# Mutating a minibinder against a HAD family hydrolase

The binder covers one helix of the target, a HAD family hydrolase from Actinomycetospora, along with the loops on either side and a few neighboring residues. This surface is largely nonpolar, with acidic side chains scattered across it.

Target sequence: MDAPWPCVVWDLDGTLVRRGGLCPVDGIDAVLARWSRAGVEMAVATSAATPQARRAVERLGWSGYFGHVAGTGPGVHGKDAVLVEALLGLGRVLPEGGRDAAMVGDSATDVWAAHAAGLTAVGVTWSGTPAAVLADADLLWSAPDAPWHPPS

Starting binder, 71 residues: MSRRRRRREFEGSFSEELVRVLIKLQRARLAGISATAVLSDDEYRTLRDAVEESKNSGVLREILERVDRER

The predicted pose of the binder on its target:
């Protein structure tokens, strides 16, 4: 499935990898490879600490997909701050730089942070978050090979 | 391995101090708050010095230009 956004910021735990380890979500690596080949600019915005997030991306062999990997650290707390850093790392200054970008994540915090910065919010349910928790998302996504749909 | 903290020598990455300043300014922008209301003289100097050191960063230059219009 092709990305309708030229820029996508990804949460890590519960979105790119299954919780509890460095196991890619089934089918996610094909999405990353496809969107990377199509020229989608991508970054990671995670609540994990930045050094740990960068090591995870490296160990998974995904360093080439992401122009920036942002996690928490001194003076960078909360998903909104991490998202701002991720976008700045891609050369995008807000609010204008968020208008054609999406945030993909599995928590209500991801949805809130996306909207605070003016991005499209894509809520993923493949790690067990109920669709009702993600009801404020613009789109829901149930598996990497499934189509998106508005929340019901 | 590079040194743990080398602000001027960390090419392609922003120092922790610079990242904090940039996030502060972006949050202010999103809230409609003037940069002059949130930015100290030291923070302004940090941003200006970073722009000078990293001549090819469009992000830093754009943000500094916005700040300068308000001063």
């Amino acid at each position: 499935m092709d990305a309708p956004w030229p820029c996508v910021v990804w949460d890590l735990d519960g979105t790119l990898v299954r919780r509890g380890g460095l196991c890619p979500v089934d089918g996610i690596d094909a999405v990353l490879a496809r969107w990377s080949r199509a020229g989608v600019e991508m970054a990671v915005a995670t609540s994990a600490a930045t050094p740990q997030a960068r090591r995870a991306v490296e160990r998974l062999g995904w360093s080439g997909y992401f122009g920036h990997v942002a996690g928490t650290g001194p003076g960078v707390h909360g998903k909104d701050a991490v998202l701002v850093e991720a976008l700045l790392g891609l050369g995008r200054v807000l609010p204008e730089g968020g208008r054609d970008a999406a945030m993909v994540g599995d928590s209500a915090t991801d949805v809130w942070a996306a909207h605070a910065a003016g991005l499209t919010a894509v809520g993923v349910t493949w790690s067990g978050t109920p669709a009702a928790v993600l009801a404020d998302a613009d789109l829901l996504w149930s598996a990497p090979d499934a189509p998106w749909h508005p929340p019901s | 391995m590079s040194r743990r903290r080398r602000r001027r020598e960390f090419e392609g990455s922003f120092s922790e101090e610079l990242v904090r300043v940039l996030i502060k300014l972006q949050r202010a922008r999103l809230a409609g708050i003037s940069a002059t209301a949130v930015l100290s003289d030291d923070e302004y100097r940090t941003l200006r010095d970073a722009v000078e050191e990293s001549k090819n960063s469009g992000v830093l230059r754009e943000i500094l230009e916005r700040v300068d219009r308000e001063r």

On the target, the helix presents D80, A81, V84, E85 and L88, flanked by P74 to V76 on one side and G91 to E96 on the other. The starting binder, which is the current lead at the outset, meets them with its helices 2 and 4. All structures and binding effects here are computed, and none has been measured.

## 1. What does Q26V do in helix 2?

The binder's Q26 lies against target V84, L88 and L94 and hydrogen bonds to the L94 backbone. With valine, predicted affinity is far lower, and no reliable binding pose emerges. Valine is shorter and has no amide, so the loss of reach and of the hydrogen bond is the likely cause.

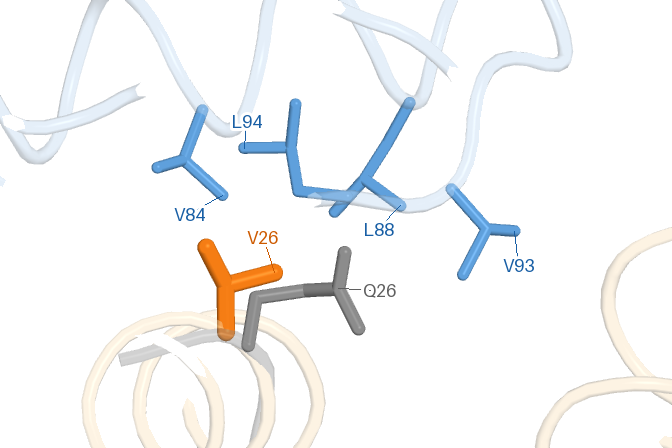
Q26V overlaid on the earlier pose, with the old side chain gray, the new one orange and target V84, L88, V93 and L94 blue. Dashes in these pictures mark polar contacts in a single prediction; the text goes by what most predictions agree on, which may be fewer bonds.

## 2. How does E16L fare?

E16, in binder helix 2, rests on target P74. The mutant has much lower predicted affinity and cannot be placed with confidence. Leucine could in principle pack against proline too, so this contact does not explain the drop.

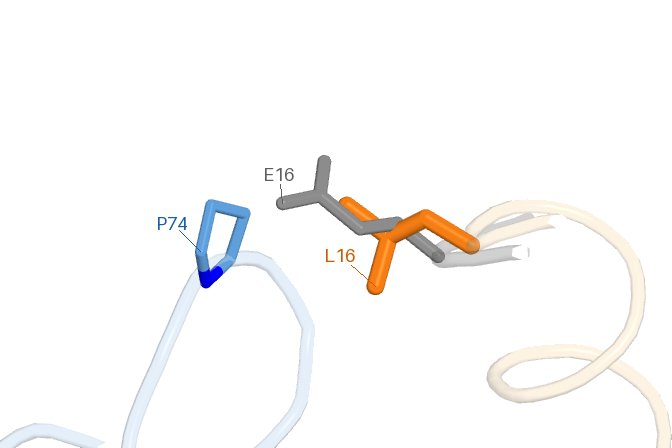
E16L beside target P74.

## 3. What comes of combining R27N, V59M, E62V and I63Y?

R27 in binder helix 2 forms a salt bridge with target D80. In helix 4, V59, E62 and I63 surround target V93, and V59 also meets G91. Predicted affinity falls sharply, leaving the pose uncertain. Larger side chains may crowd the target loop, but no single mutation can be blamed.

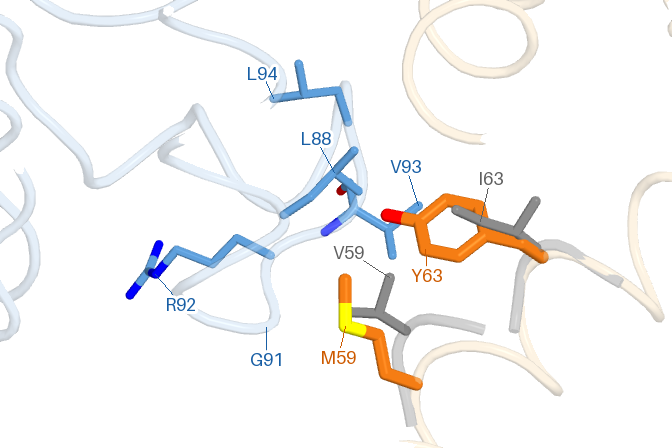
V59M and I63Y overlaid on the earlier pose, near target L88 and G91 to L94.

## 4. What happens with R3A, R7N, F10W and A31R?

The first three sit in binder helix 1 and A31 in helix 2, and none keeps a steady contact with the target. Predicted affinity is higher, and this mutant becomes the current lead, carrying all four mutations forward.

W10 now packs against target L88 and G89 and hydrogen bonds to their backbone, while R31 grazes target D80. Tryptophan's broad ring and NH donor plausibly suit the end of the target helix, although its contribution is not isolated from the others.

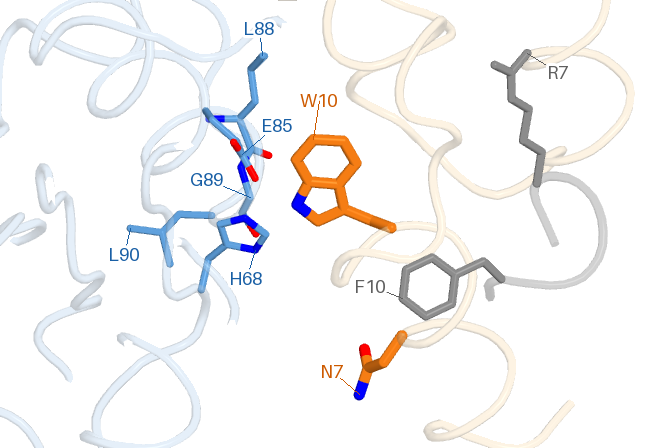
F10W and R7N, with the old binder overlaid on the new pose, near target H68, E85, L88 and G89.

## 5. What is the effect of E11L, G12S, R20Q and L30W?

E11 and G12 in binder helix 1 have no lasting target contact. In helix 2, R20 touches target G75, and L30 nestles among target L94, P95 and A117. Predicted affinity is far below that of the current lead, with no dependable pose. Tryptophan may be too large for the space L30 fills, though the other mutations could contribute.

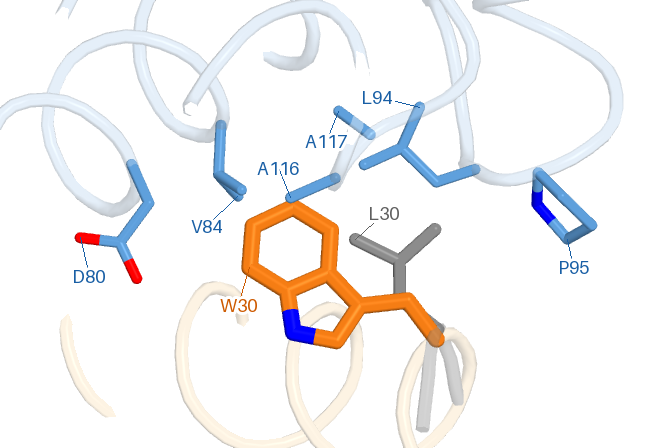
L30W among target V84, L94, P95 and A117.

## 6. What does L30F do by itself?

This mutation replaces only the leucine that meets target L94, P95 and A117. The result is much lower predicted affinity and an unresolved pose. Both aromatic replacements tried here are consistent with a site that fits leucine but has little room for a rigid ring.

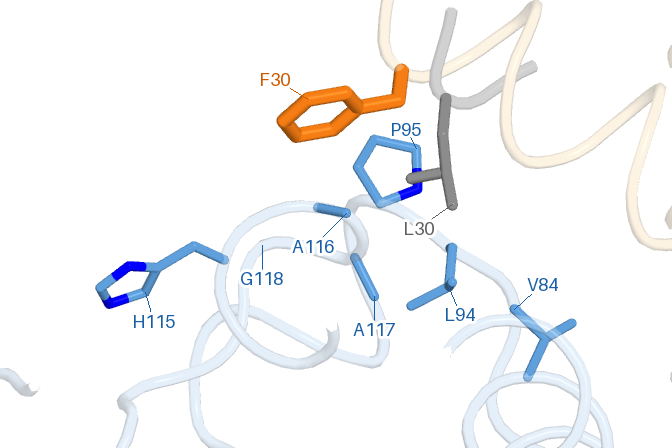
L30F near target V84, L94, P95 and A117.

## 7. How does Q26V behave in the current lead?

The binder's Q26 still contacts target V84, L88 and L94 and bonds to the L94 backbone. Once again predicted affinity drops steeply, and the binder finds no convincing placement. The mutations gained in mutant 4 apparently cannot make up for this glutamine.

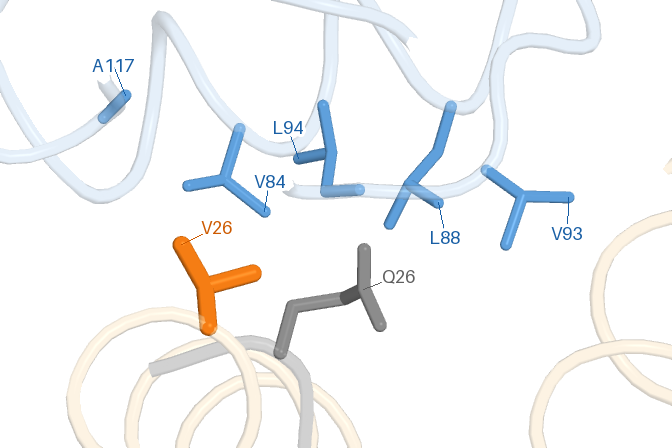
Q26V facing target V84, L88 and L94.

## 8. What follows from V19E, R20G, R29P and E62G?

In binder helix 2, V19 meets target E85, R20 meets G75, and R29 brushes L94, P95 and E96. E62 in helix 4 leans on target V93. Predicted affinity is far lower, and the pose is unreliable. Glutamate may repel target E85, and proline and glycine tend to destabilize helices, but these effects cannot be separated here.

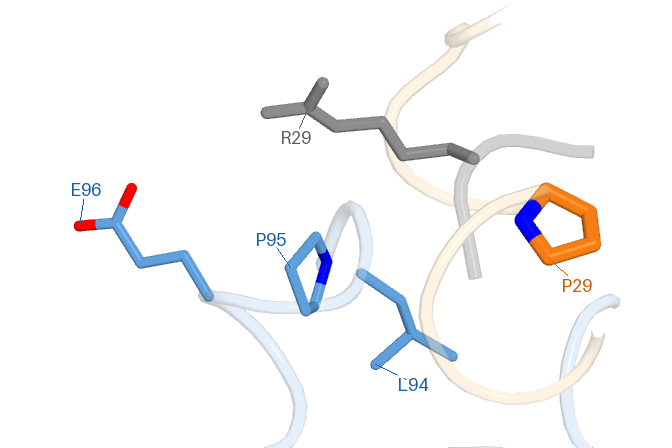
R29P next to target L94, P95 and E96.

## 9. How does the binder respond to R29Q?

R29 in helix 2 makes only light contact with target L94, P95 and E96. Predicted affinity is about the same, so the current lead keeps arginine. Q29 still skims target L94 and P95, and the binder's R20 gains a hydrogen bond to the target P74 backbone. A positive charge at position 29 seems dispensable.

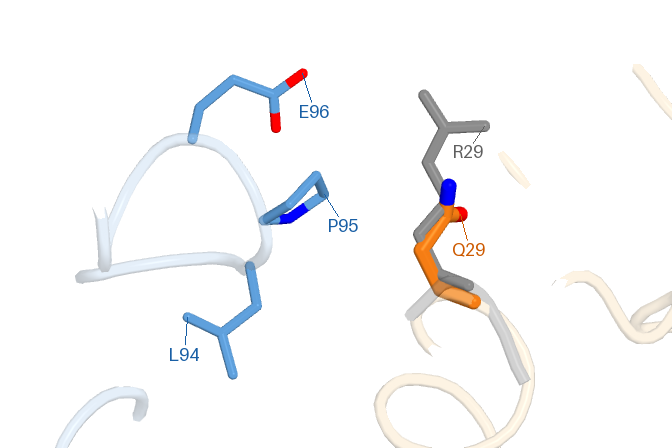
R29Q beside target L94, P95 and E96.

## 10. What do Q26N, R29Y, R31A and I63V do together?

The binder's Q26 holds the target L94 backbone and touches V84 and L88, while I63 contacts target V93. R29 and R31 lightly touch target L94 to E96 and D80, respectively. The set gives much lower predicted affinity and no trustworthy pose. Asparagine's amide may fall short of the backbone, which would agree with the Q26V results, but the accompanying mutations leave this open.

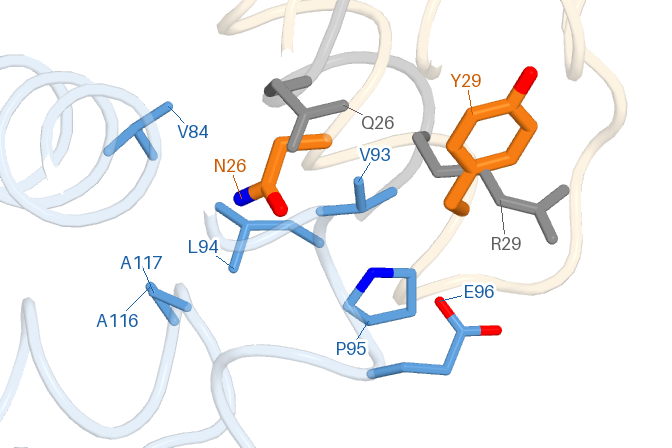
Q26N and R29Y near target V84, L94, P95 and E96.

## 11. What does V59W change in helix 4?

The binder's V59 sits against target G91 and V93. Tryptophan lowers predicted affinity greatly, and the complex cannot be modelled with confidence. Helix 4 probably approaches this loop too closely to accommodate so large a ring.

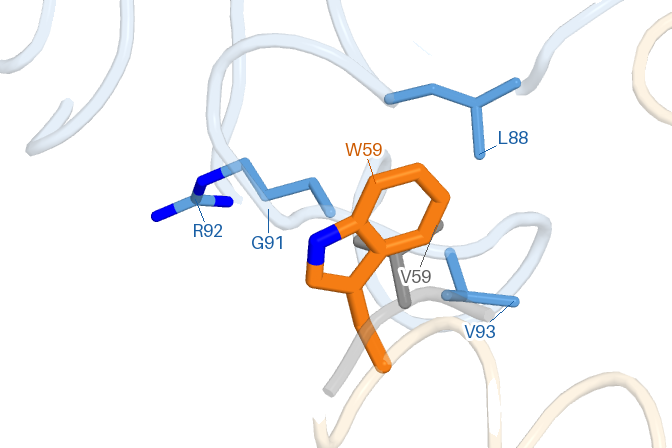
V59W overlaid on the earlier pose, near target L88, G91, R92 and V93.

## 12. How does R27L fare?

R27 in binder helix 2 pairs with target D80 through a salt bridge. Predicted affinity is far higher with leucine, and the mutant becomes the current lead.

L27 packs against target D80, A81 and V84, and in this design the binder's R31 forms a salt bridge with D80. Leucine likely covers the nonpolar face of the target helix better, while the arginine one turn away supplies the charge pairing.

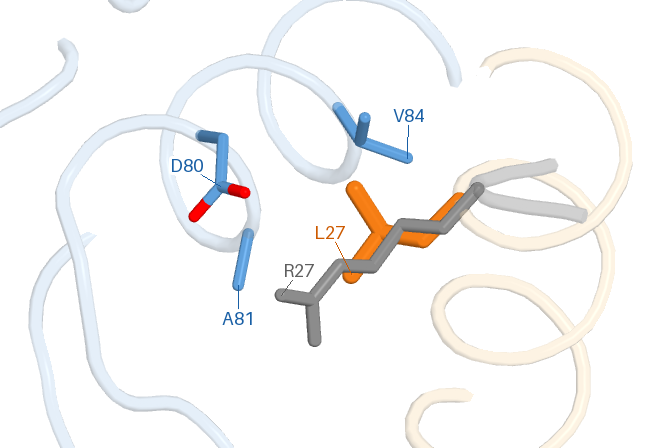
R27L against target D80, A81 and V84.

## 13. What does Q26V do with L27 beside it?

The binder's Q26 retains its contacts with target V84, L88 and L94, including the backbone hydrogen bond. Predicted affinity is again far lower. This time the binder adopts a different pose, with V26 on target D80, A81 and V84, suggesting that glutamine helps set the position of helix 2.

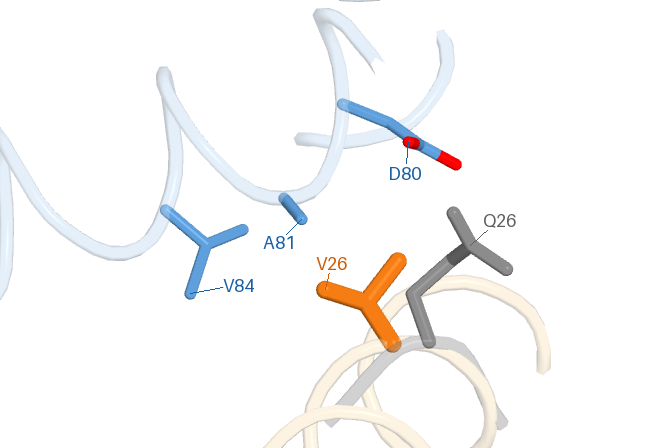
Q26V, with the old binder overlaid on the new pose, near target D80, A81 and V84.

## 14. What is the effect of G58P?

G58, in binder helix 4, has no regular contact with the target. The mutant's predicted affinity is much lower. P58 makes no steady contact either, but the binder's W10 trades target H68 and G89 for G91, V19 loses target E85, and L30 gains target V84. Proline may constrain the backbone in a way that disturbs distant contacts.

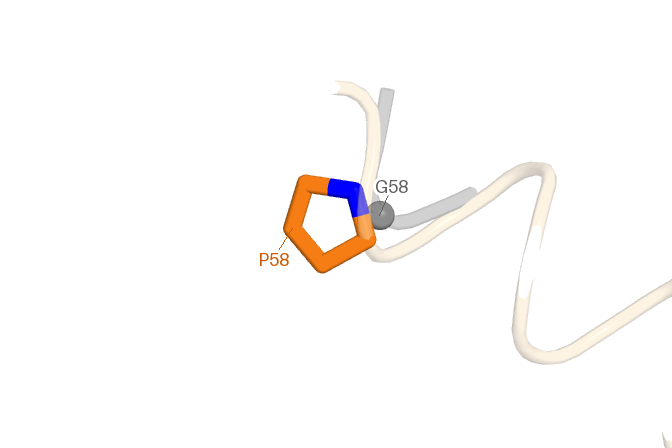
G58P, with the old binder overlaid on the new pose and no target residue close enough to draw.

## 15. What happens with K55P?

K55 lies in a binder loop and does not consistently touch the target. Predicted affinity comes out far lower. P55 stays off the interface, yet binder V19, R20 and I23 lose target E85, G75 and A81, respectively, while R29 and L30 gain packing on target P95 and V84. A stiffer loop may alter how helix 2 is presented.

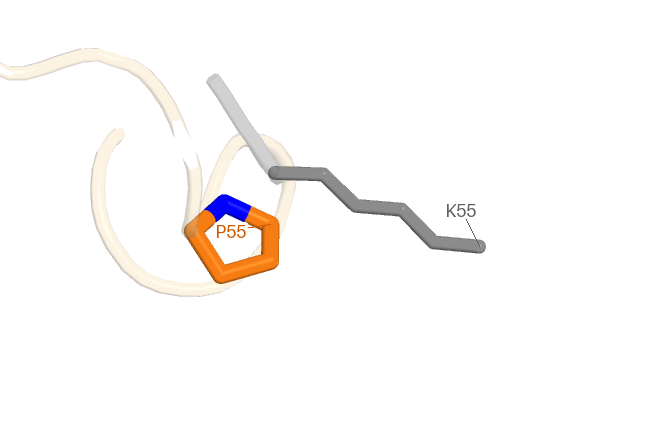
K55P, with the old binder overlaid on the new pose and no target residue near enough to show.

## 16. How does L27V compare?

The binder's L27 covers target D80, A81 and V84. Valine brings a large fall in predicted affinity, and the pose shifts. V27 keeps A81 and V84 but misses D80. Elsewhere, binder W10 slides from target H68 and G89 to G91 and V93, and V19 leaves target E85. Being nonpolar seems insufficient here, and leucine's length and greater preference for helices probably matter.

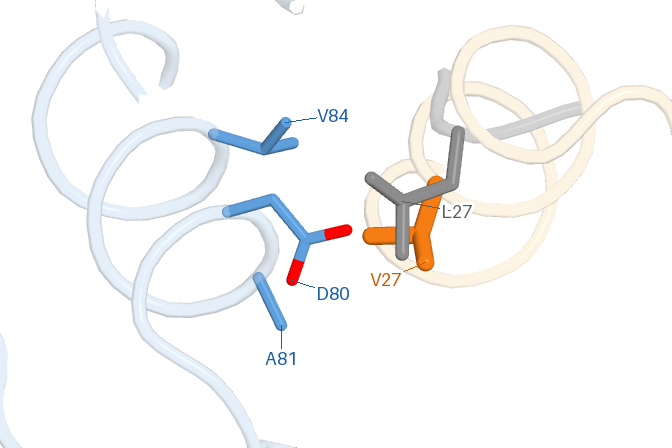
L27V beside target D80, A81 and V84.

## 17. What does I23Y do?

I23 in binder helix 2 fits among target V76, A81, V84 and E85. Predicted affinity is much lower with tyrosine. Y23 hydrogen bonds to the target G75 backbone and lies on A81, V84, E85 and L88, but the binder moves, and its W10 loses target H68, L88 and G89. The ring appears to win local contacts at the expense of the overall fit.

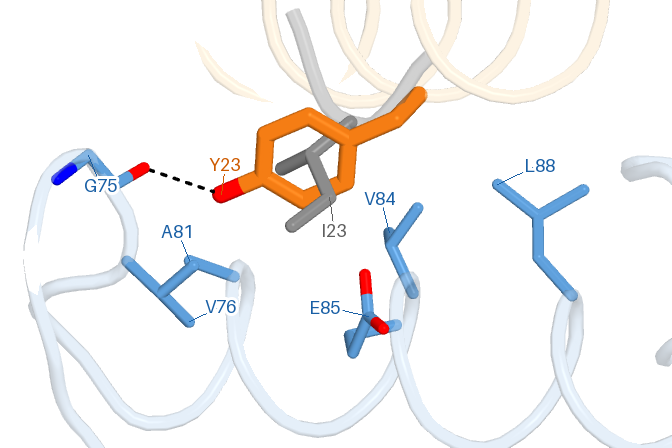
I23Y among target G75, V76, A81, V84, E85 and L88.

## 18. What comes of R20L, L22I, L27A and E62M?

Binder R20 contacts target G75, L22 grazes L88, L27 covers D80, A81 and V84, and E62 meets V93. Together the mutations leave predicted affinity far lower and the pose undetermined. Alanine presumably gives up much of the packing of L27, in line with L27V, though the other changes may also cost.

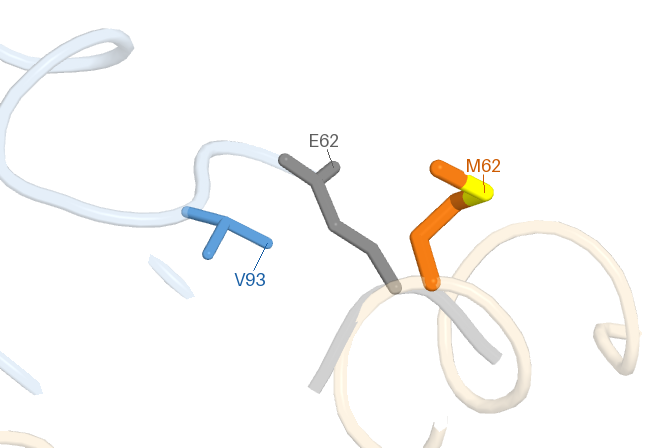
E62M overlaid on the earlier pose, beside target V93.

## 19. What does E11S change in helix 1?

The binder's E11 only just reaches target R54. Predicted affinity is essentially unchanged, and the mutation is not kept. S11 has no steady target contact, suggesting that the glancing one adds little.

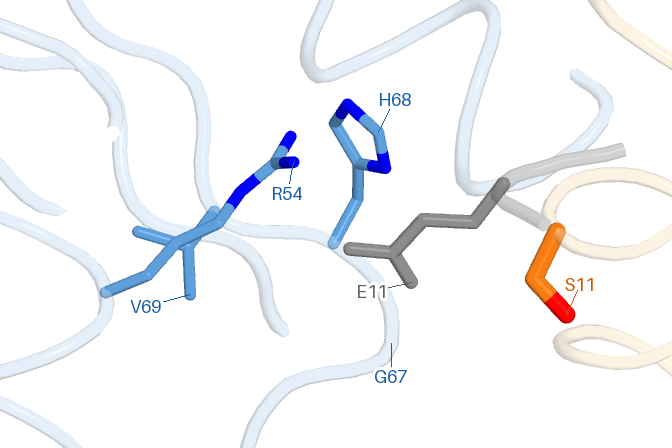
E11S near target R54, G67, H68 and V69.

## Which design comes out best?

Mutant 12 is the best overall, with far higher predicted affinity than the start and a confidently modelled interface. It carries R3A, R7N, F10W, R27L and A31R.

Final sequence: MSARRRNREWEGSFSEELVRVLIKLQLARLRGISATAVLSDDEYRTLRDAVEESKNSGVLREILERVDRER

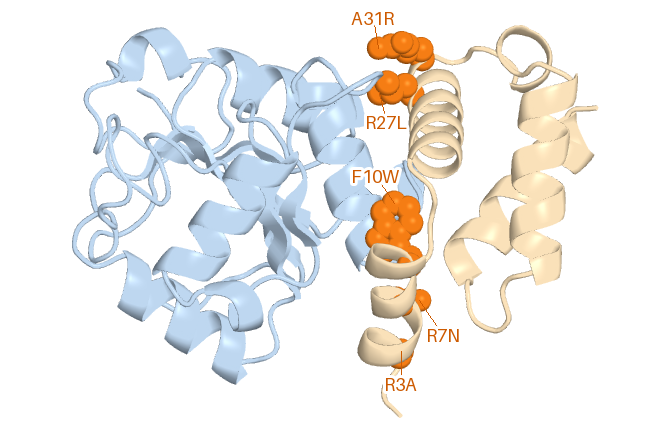
The final complex, with the target pale blue, the binder pale orange and the side chains that differ from the start as orange spheres.

## What does this target want from a binder?

The predictions favor medium-sized aliphatic side chains around a glutamine on binder helix 2. I23 and L27 cover the target helix near A81 and V84, L30 fits against target L94, P95 and A117, and Q26 hydrogen bonds to the L94 backbone. Leucine is preferred to both arginine and valine at position 27, with R31 available to pair with target D80.

Around this core, the favored design lays W10 on target H68, L88 and G89, though W10 and R31 are introduced only as part of a group. In helix 4, a compact V59 joins E62 and I63 around target V93, while R66 engages the target's L94 backbone and E96. Binder positions 11 and 29 tolerate serine and glutamine, respectively.

The predictions disfavor valine at binder position 26, leucine at 16, and the aromatic rings tried at 23, 30 and 59. They also disfavor proline at 55 or 58, even though neither position steadily touches the target.